Engineer: The target is an acyltransferase from Campylobacter fetus, possibly just one domain of it, and the binder is a 76-residue minibinder.

Target sequence: MEISRVQIGDNSEAAMGMHVIDDSDNEKCQLIIGKNVSIAAGATFVCCSEPSFSVNLKEISYVKENLIKKSTITIGDDTWIGANTTILPGVKIGKFCIIGAGSIVTKDVDDFSIAVGVPAKVIRKLKLTSSNKMYNYE

Starting binder sequence: SHPPRIYTLNAFDPDGRPLRIKLKELLKYLEKALEIIDREARERGAPEPGEVLPARVEAKTKDGRPYYLLVIRRDV

Predicted starting complex, target first:
Amino acid sequence: MEISRVQIGDNSEAAMGMHVIDDSDNEKCQLIIGKNVSIAAGATFVCCSEPSFSVNLKEISYVKENLIKKSTITIGDDTWIGANTTILPGVKIGKFCIIGAGSIVTKDVDDFSIAVGVPAKVIRKLKLTSSNKMYNYE
Amino acid sequence: SHPPRIYTLNAFDPDGRPLRIKLKELLKYLEKALEIIDREARERGAPEPGEVLPARVEAKTKDGRPYYLLVIRRDV
């Protein structure tokens, strides 16, 4: 894990047991976390995934071209990552999202979404009030 | 390239209780922890699969309360 490939915005927090799975020799593996992000306990960020000891499987063209991934994970501002979630390589989670505990996020999640499950699916969209001022609503 | 590495990040108060810490504050202590791990890995030579490389870094909150960061690298 190279610290220069990790970006973190202001006021973002993590609880215990945050895991980062990384290939430190690959500059394409980056972790970008926005501002005001809440990461609950045991979240796993998979920046790299490959079958190191499956020496014949990894040479199959389909596997090599589509399933071995080393790519940036992006978490947008004001997103809440639930406990014991897993985020796969190259996933972009937008701003103002809620990822349910125990979810495995395999695809991008658009802004203002609640996504849950294995694999995670968007179950609801959040609606901003007309004020757009979080500290002014009640 | 080599197999992926698993980094686990934890912060604890002096009594060993887990803490939630602002990630931006952790970056400077995380950098120090990674330097310790990288130095230890070079001194050991080629790591064995499943090898664990811990780093403990003493830290303080903005208001001066002591804690420590524990970073563990597992080579898969």

What is the site like?

Analyst: All structures and outcomes here come from computation, not measurement. The site includes a target strand, G17 to D22, which pairs with the binder's first strand. Beside it, the binder's first helix covers the target's hydrophobic M1, I3 and I8 and reaches a loop carrying the acidic D10 and E13.

Engineer: Each variant is compared with the best design so far, the parent sequence. What does I6K do? Binder I6, in the first strand, rests against target I21.

Analyst: The predicted effect is positive, and I6K enters the parent sequence. Lysine keeps the contact with target I21 and adds H19. Its long hydrocarbon stem may lie across both while the charge stays in water. The binder's own I21 also gains a backbone hydrogen bond with target A14.

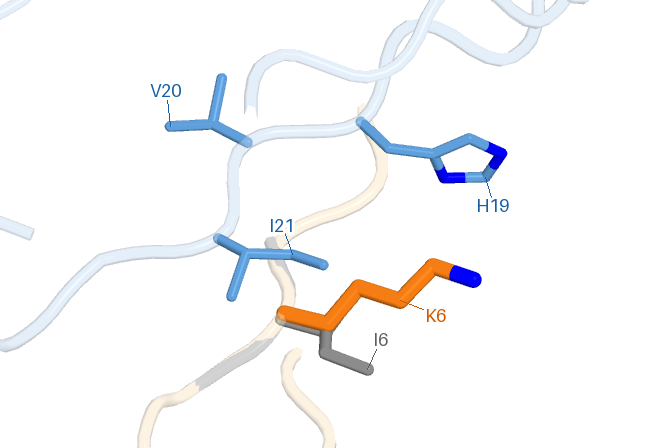
I6K beside target H19, V20 and I21, with the old side chain gray, the new one orange and target residues blue. Dashes in these pictures mark polar contacts in a single prediction; the text goes by what most predictions agree on, which may be fewer bonds.

Engineer: And P49R? That loop proline has no consistent contact with the target.

Analyst: Computed binding is essentially unchanged, so the proline stays. Arginine reaches target F53, but this contact apparently adds little.

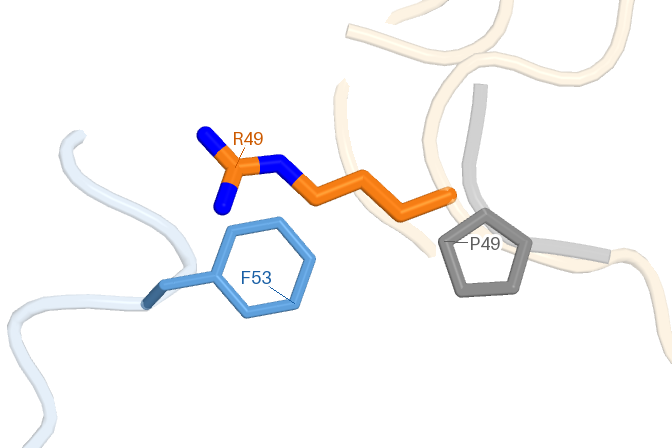
P49R with target F53.

Engineer: What about I21A+L27K? Binder I21 has that backbone bond to target A14, and L27, in the first helix, touches target I8.

Analyst: This variant is far less likely to bind, by the model, and has no reliable bound arrangement. A charge against a hydrophobic patch is a plausible cause, though shrinking binder I21 could also loosen its loop. The two effects can't be separated.

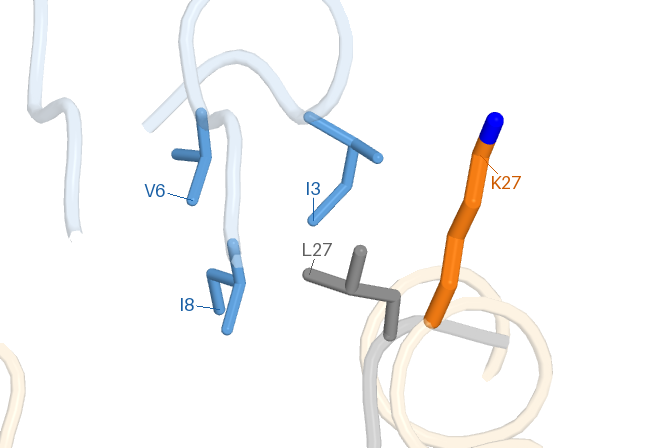
L27K laid onto the earlier design's pose, with target I3, V6 and I8.

Engineer: In the same helix, L30 lies against target M1 and I3. How does L30M fare?

Analyst: It ranks about level and isn't kept. Methionine holds target I3 but not M1. Binder L27 picks up target I3 and V6, while binder E31 loses I3. A flexible hydrophobic side chain seems just to redistribute the packing.

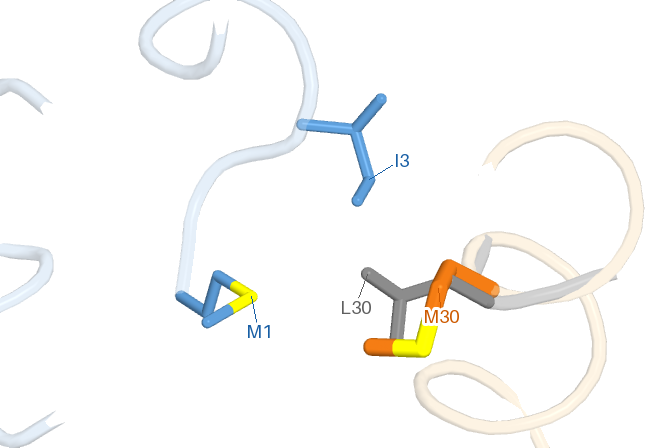
L30M with target M1 and I3.

Engineer: Take L9F+L26M. Strand residue L9 makes backbone hydrogen bonds with target G17 and M18, while helix residue L26 has no lasting target contact.

Analyst: Computed binding goes up, and both substitutions join the parent sequence. F9 retains the backbone bonds and nestles against target M1, M18 and V20, while M26 only grazes target I8. The ring may fill a hydrophobic hollow, but this pair alone can't tell us which substitution helps.

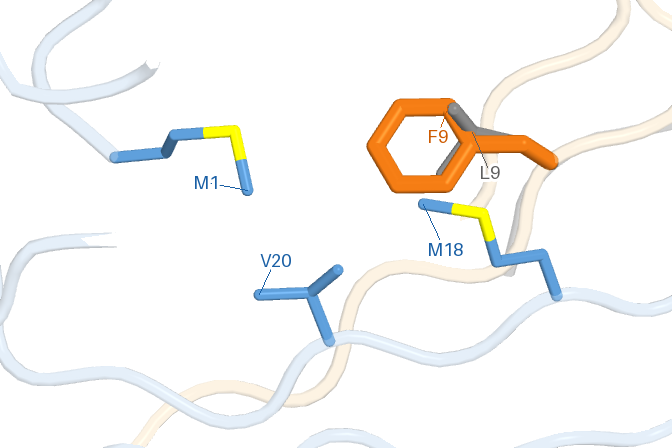
L9F with target M1, M18 and V20.

Engineer: What happens with R5Y+P49R? Binder R5 pairs through its backbone with target D22, and P49 now touches target F53.

Analyst: The predicted effect is neutral, so neither is adopted. Both contacts persist. Strand pairing uses main-chain atoms, which probably explains why tyrosine can stand in for arginine.

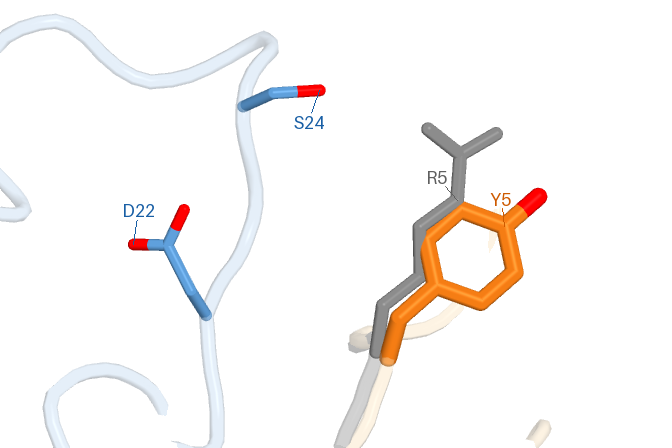
R5Y with target D22 and S24.

Engineer: Near the binder's N terminus, P3 sits against target S52. What does P3K do?

Analyst: It is predicted to be harmless but no help, and P3 stays. Lysine gives up target S52 and just brushes F53, while binder R5 gains a hydrogen bond to target S24. These small exchanges may cancel out.

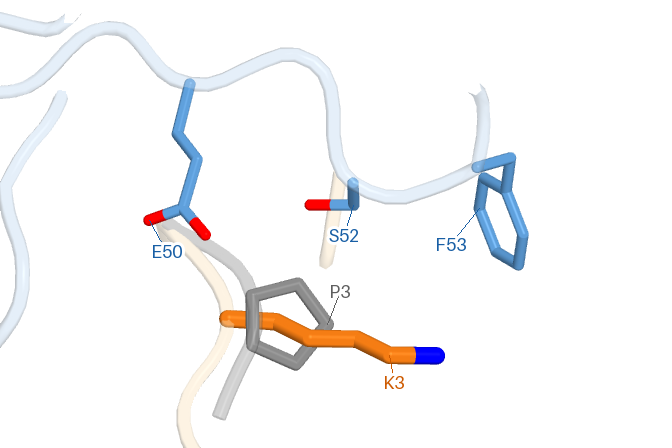
P3K with target E50, S52 and F53.

Engineer: And P4R+L19I, both in loops? P4 contacts target C48 and E50, whereas L19 has no regular partner on the target.

Analyst: The ranking hardly moves, and the parent sequence stands. R4 keeps both contacts and adds a hydrogen bond to the backbone of target E50, while I19 stays unengaged. The new bond may do little more than replace one with water.

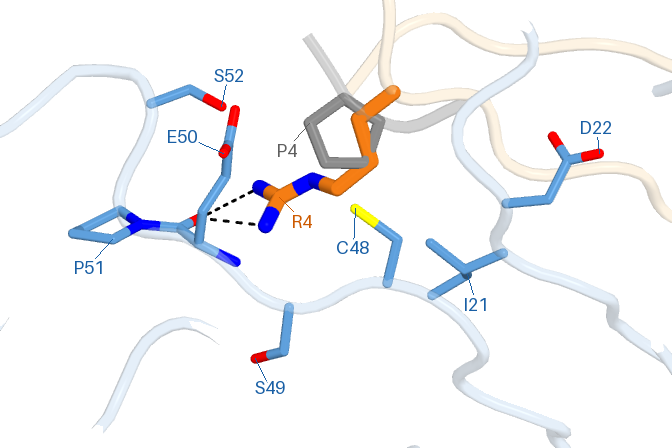
P4R with target I21, D22 and the stretch from C48 to S52.

Engineer: How about E31Q+P49R? Helix residue E31 leans on target I3, and P49 on target F53.

Analyst: By the model, it is about as likely to bind as the parent sequence, which remains in place. Q31 still meets target I3, while R49 has no stable contact. Glutamine has nearly glutamate's shape, so the charge at position 31 looks dispensable.

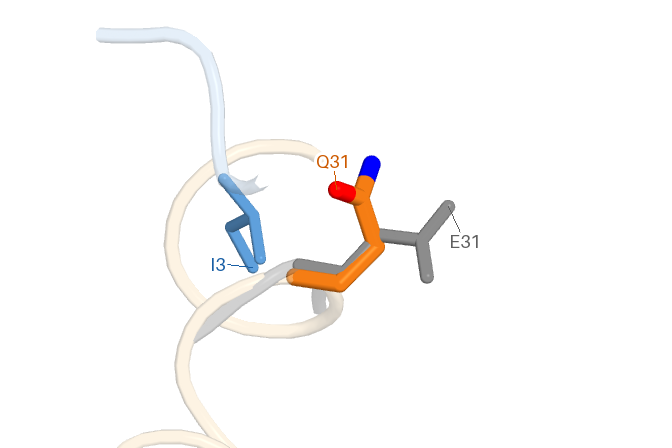
E31Q with target I3.

Engineer: Consider N10H+L23V. Strand residue N10 hydrogen-bonds to the backbone of target G17. Helix residue L23 sits among target I8, S12, E13, A14 and M18, with a backbone bond to S12.

Analyst: Computed binding drops sharply. H10 loses the bond to G17 and touches target M16 instead. V23 keeps its backbone bond but no longer packs against target S12 or M18. Valine may be too short for the pocket and histidine poorly shaped for the hydrogen bond, and either could account for the drop.

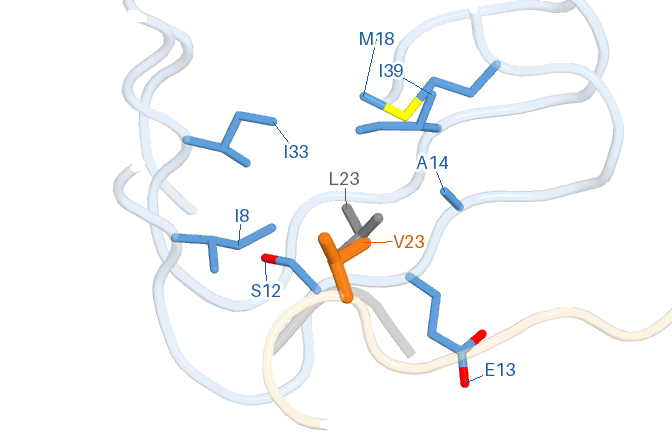
L23V with target I8, S12, E13, A14, M18, I33 and I39.

Engineer: What of F9V+K24Y? F9 covers target M1, M18 and V20, and helix residue K24 forms a salt bridge with target D10.

Analyst: It ranks lower. V9 loses that packing and the backbone bond to target G17, keeping only the one to M18. Y24 trades the salt bridge for contact with target I8. The cost could come from the lost charge pair, the looser strand or both.

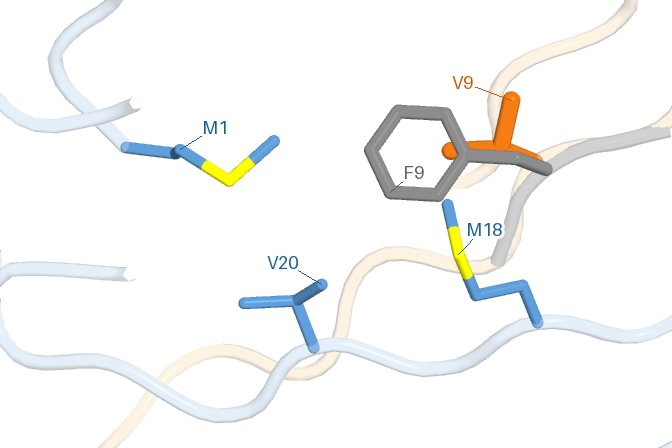
F9V with target M1, M18 and V20.

Engineer: Y7N+T8P changes two neighbors in the strand. Y7 packs against target M1, hydrogen-bonds to its backbone and pairs with V20. T8 touches target G17 and H19, hydrogen-bonding to the histidine. What is the result?

Analyst: The predicted effect is strongly negative, and the binder can't be placed with confidence. Proline lacks an amide hydrogen and fits strands poorly, so it may disrupt the pairing. Asparagine also removes the ring that covers target M1, so the blame may be shared.

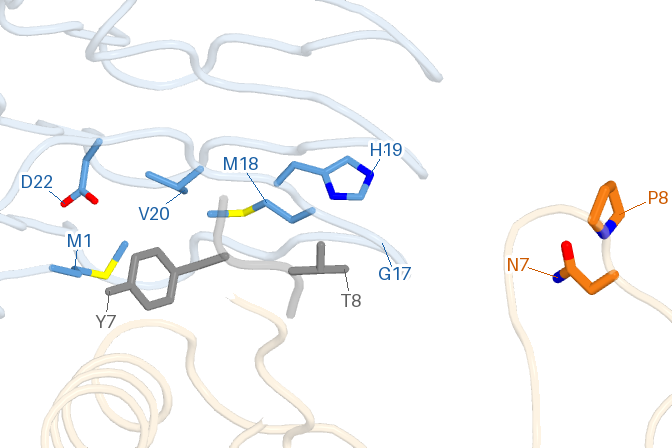
Y7N+T8P laid onto the earlier design's pose, with target M1, G17 to V20, and D22.

Engineer: What about E31I alone, where the glutamate touches target I3?

Analyst: It is predicted to be very harmful, with no dependable pose. The contacts don't explain this, since isoleucine would seem to suit a hydrophobic neighbor. Given that glutamine is tolerated, the position may need a long polar side chain, or the helix may accommodate branching near the backbone poorly.

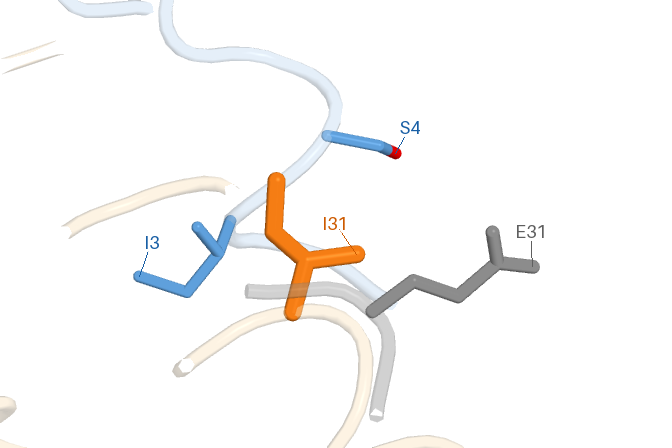
E31I with target I3 and S4.

Engineer: And N10Q+L30M? N10 bonds to the backbone of target G17, and L30 now touches only target I3.

Analyst: That variant ranks far lower. Q10 shifts to target M16 and loses the hydrogen bond, while M30 stays on I3. Binder T8 and F9 also lose their hold on target G17. Since L30M alone is neutral in an earlier parent sequence, N10Q is the likelier cause: its extra methylene may misplace the amide and fray the strand's end.

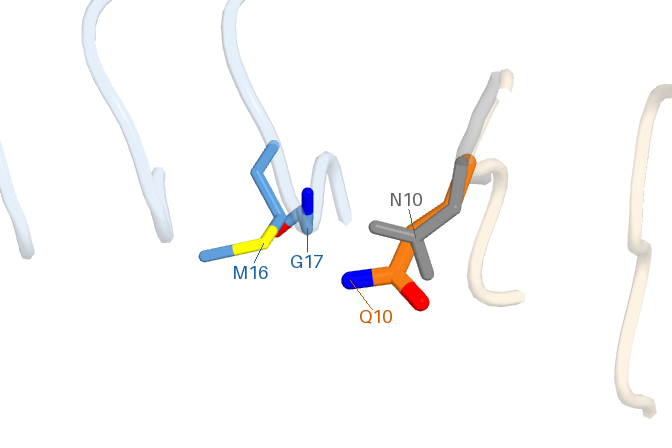
N10Q with target M16 and G17.

Engineer: How does L23K+E31D do? L23 occupies the pocket between target I8, A14 and M18, and E31 meets target I3.

Analyst: The model makes it much less likely to bind. K23 still touches target I8 and forms a salt bridge with D10, but loses the other pocket contacts and the backbone bond to S12. D31 moves to target S4, and binder Y7 lets go of target M1. A salt bridge probably can't repay an emptied pocket, though the shorter aspartate may contribute too.

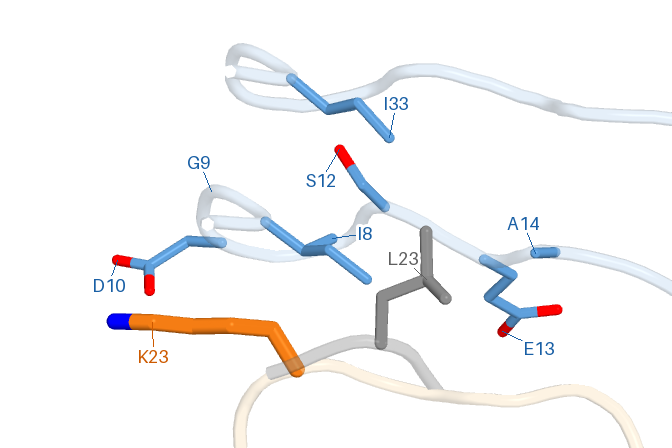
L23K with target I8, G9, D10, S12, E13, A14 and I33.

Engineer: Back in the strand, what does K6Q+F9Y do? K6 lies across target H19 and I21, and F9 against target M1, M18 and V20.

Analyst: Computed binding goes down. All of that packing survives, but Y9 lacks the backbone bond to target G17. A hydroxyl in hydrophobic surroundings may nudge the strand, or lysine's charge may matter near this acidic site.

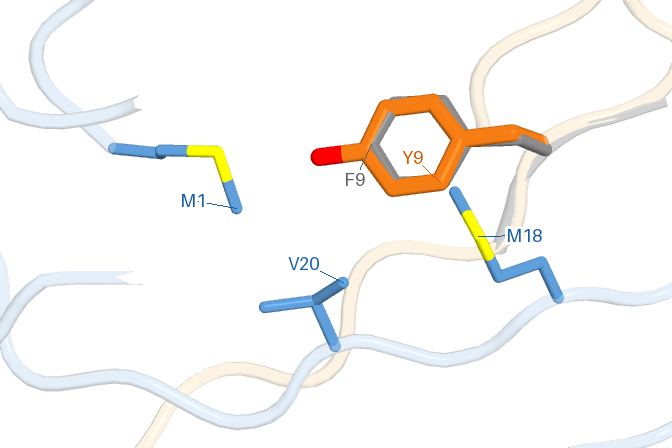
F9Y with target M1, M18 and V20.

Engineer: What about P49R by itself in this parent sequence, where the proline contacts target F53?

Analyst: There is no appreciable predicted effect, and P49 is retained. Arginine touches F53 as well, so this peripheral position seems indifferent to the choice.

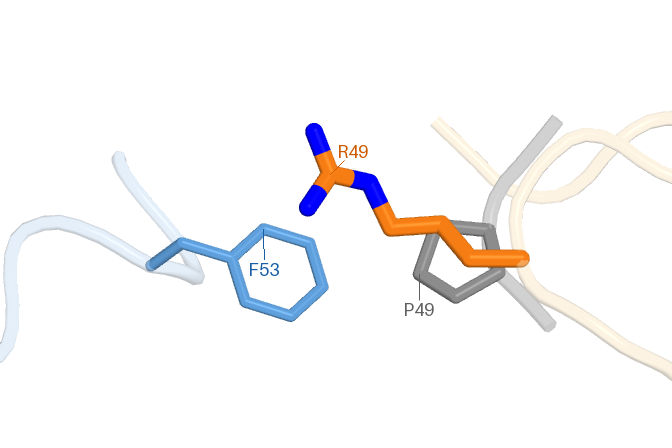
P49R beside target F53.

Engineer: And F9L? It restores the starting leucine where the ring meets target M1, M18 and V20.

Analyst: It ranks about the same, so F9 stays. Leucine loses that packing and the bond to target G17 but still pairs with M18, and binder L30 regains target M1, perhaps compensating. So the ring alone doesn't explain the gain from L9F+L26M. M26 may contribute, although its faint target contact doesn't show how.

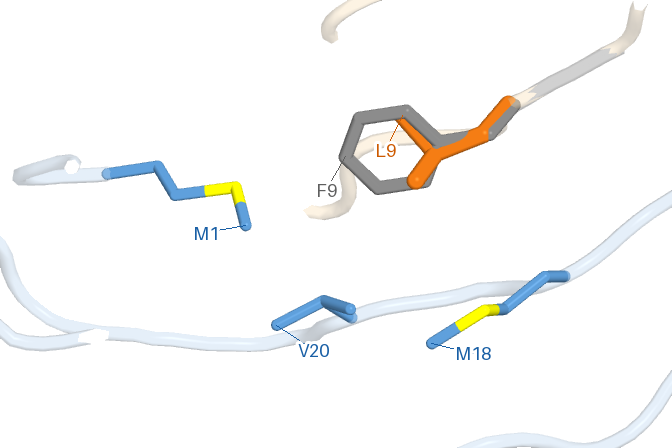
F9L with target M1, M18 and V20.

Engineer: Which design comes out best overall?

Analyst: The one carrying I6K+L9F+L26M. It ranks higher than the start, and its interface is predicted with confidence.

Final binder sequence: SHPPRKYTFNAFDPDGRPLRIKLKEMLKYLEKALEIIDREARERGAPEPGEVLPARVEAKTKDGRPYYLLVIRRDV

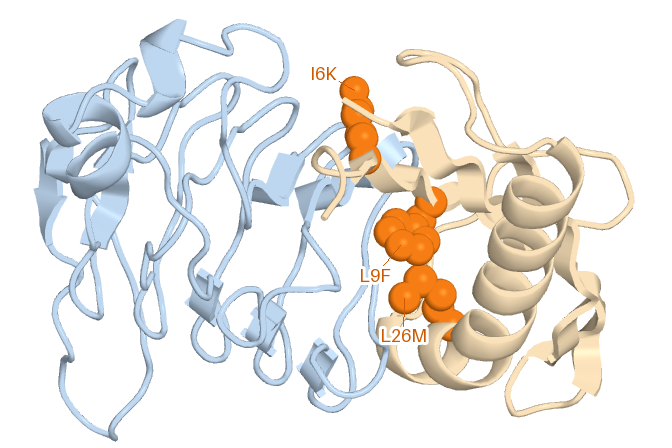
The final complex, with the target pale blue, the binder pale orange and the side chains of I6K+L9F+L26M as orange spheres.

Engineer: So what does this target want from a binder?

Analyst: The predictions favor an intact binder strand at positions 5 to 10, paired with target G17 to D22. Lysine at 6 is the one substitution predicted to help on its own. The favored strand also keeps Y7 over target M1, T8 beside target H19, phenylalanine or leucine at 9, and the short amide of N10 on the backbone of target G17.

In the binder's helix, they favor leucine at 23 in the pocket by target I8, A14 and M18, and lysine at 24 facing target D10. Positions 26, 27 and 30 stay hydrophobic, with glutamate or glutamine at 31. Binder positions 3, 4, 5 and 49 accept the side chains tried without predicted gain.

The predictions argue most directly against isoleucine at 31. They also disfavor proline in the strand, valine or tyrosine at 9, larger residues at 10, valine at 23, and lysine at 23 or 27, though those warnings come from paired substitutions and are individually less certain.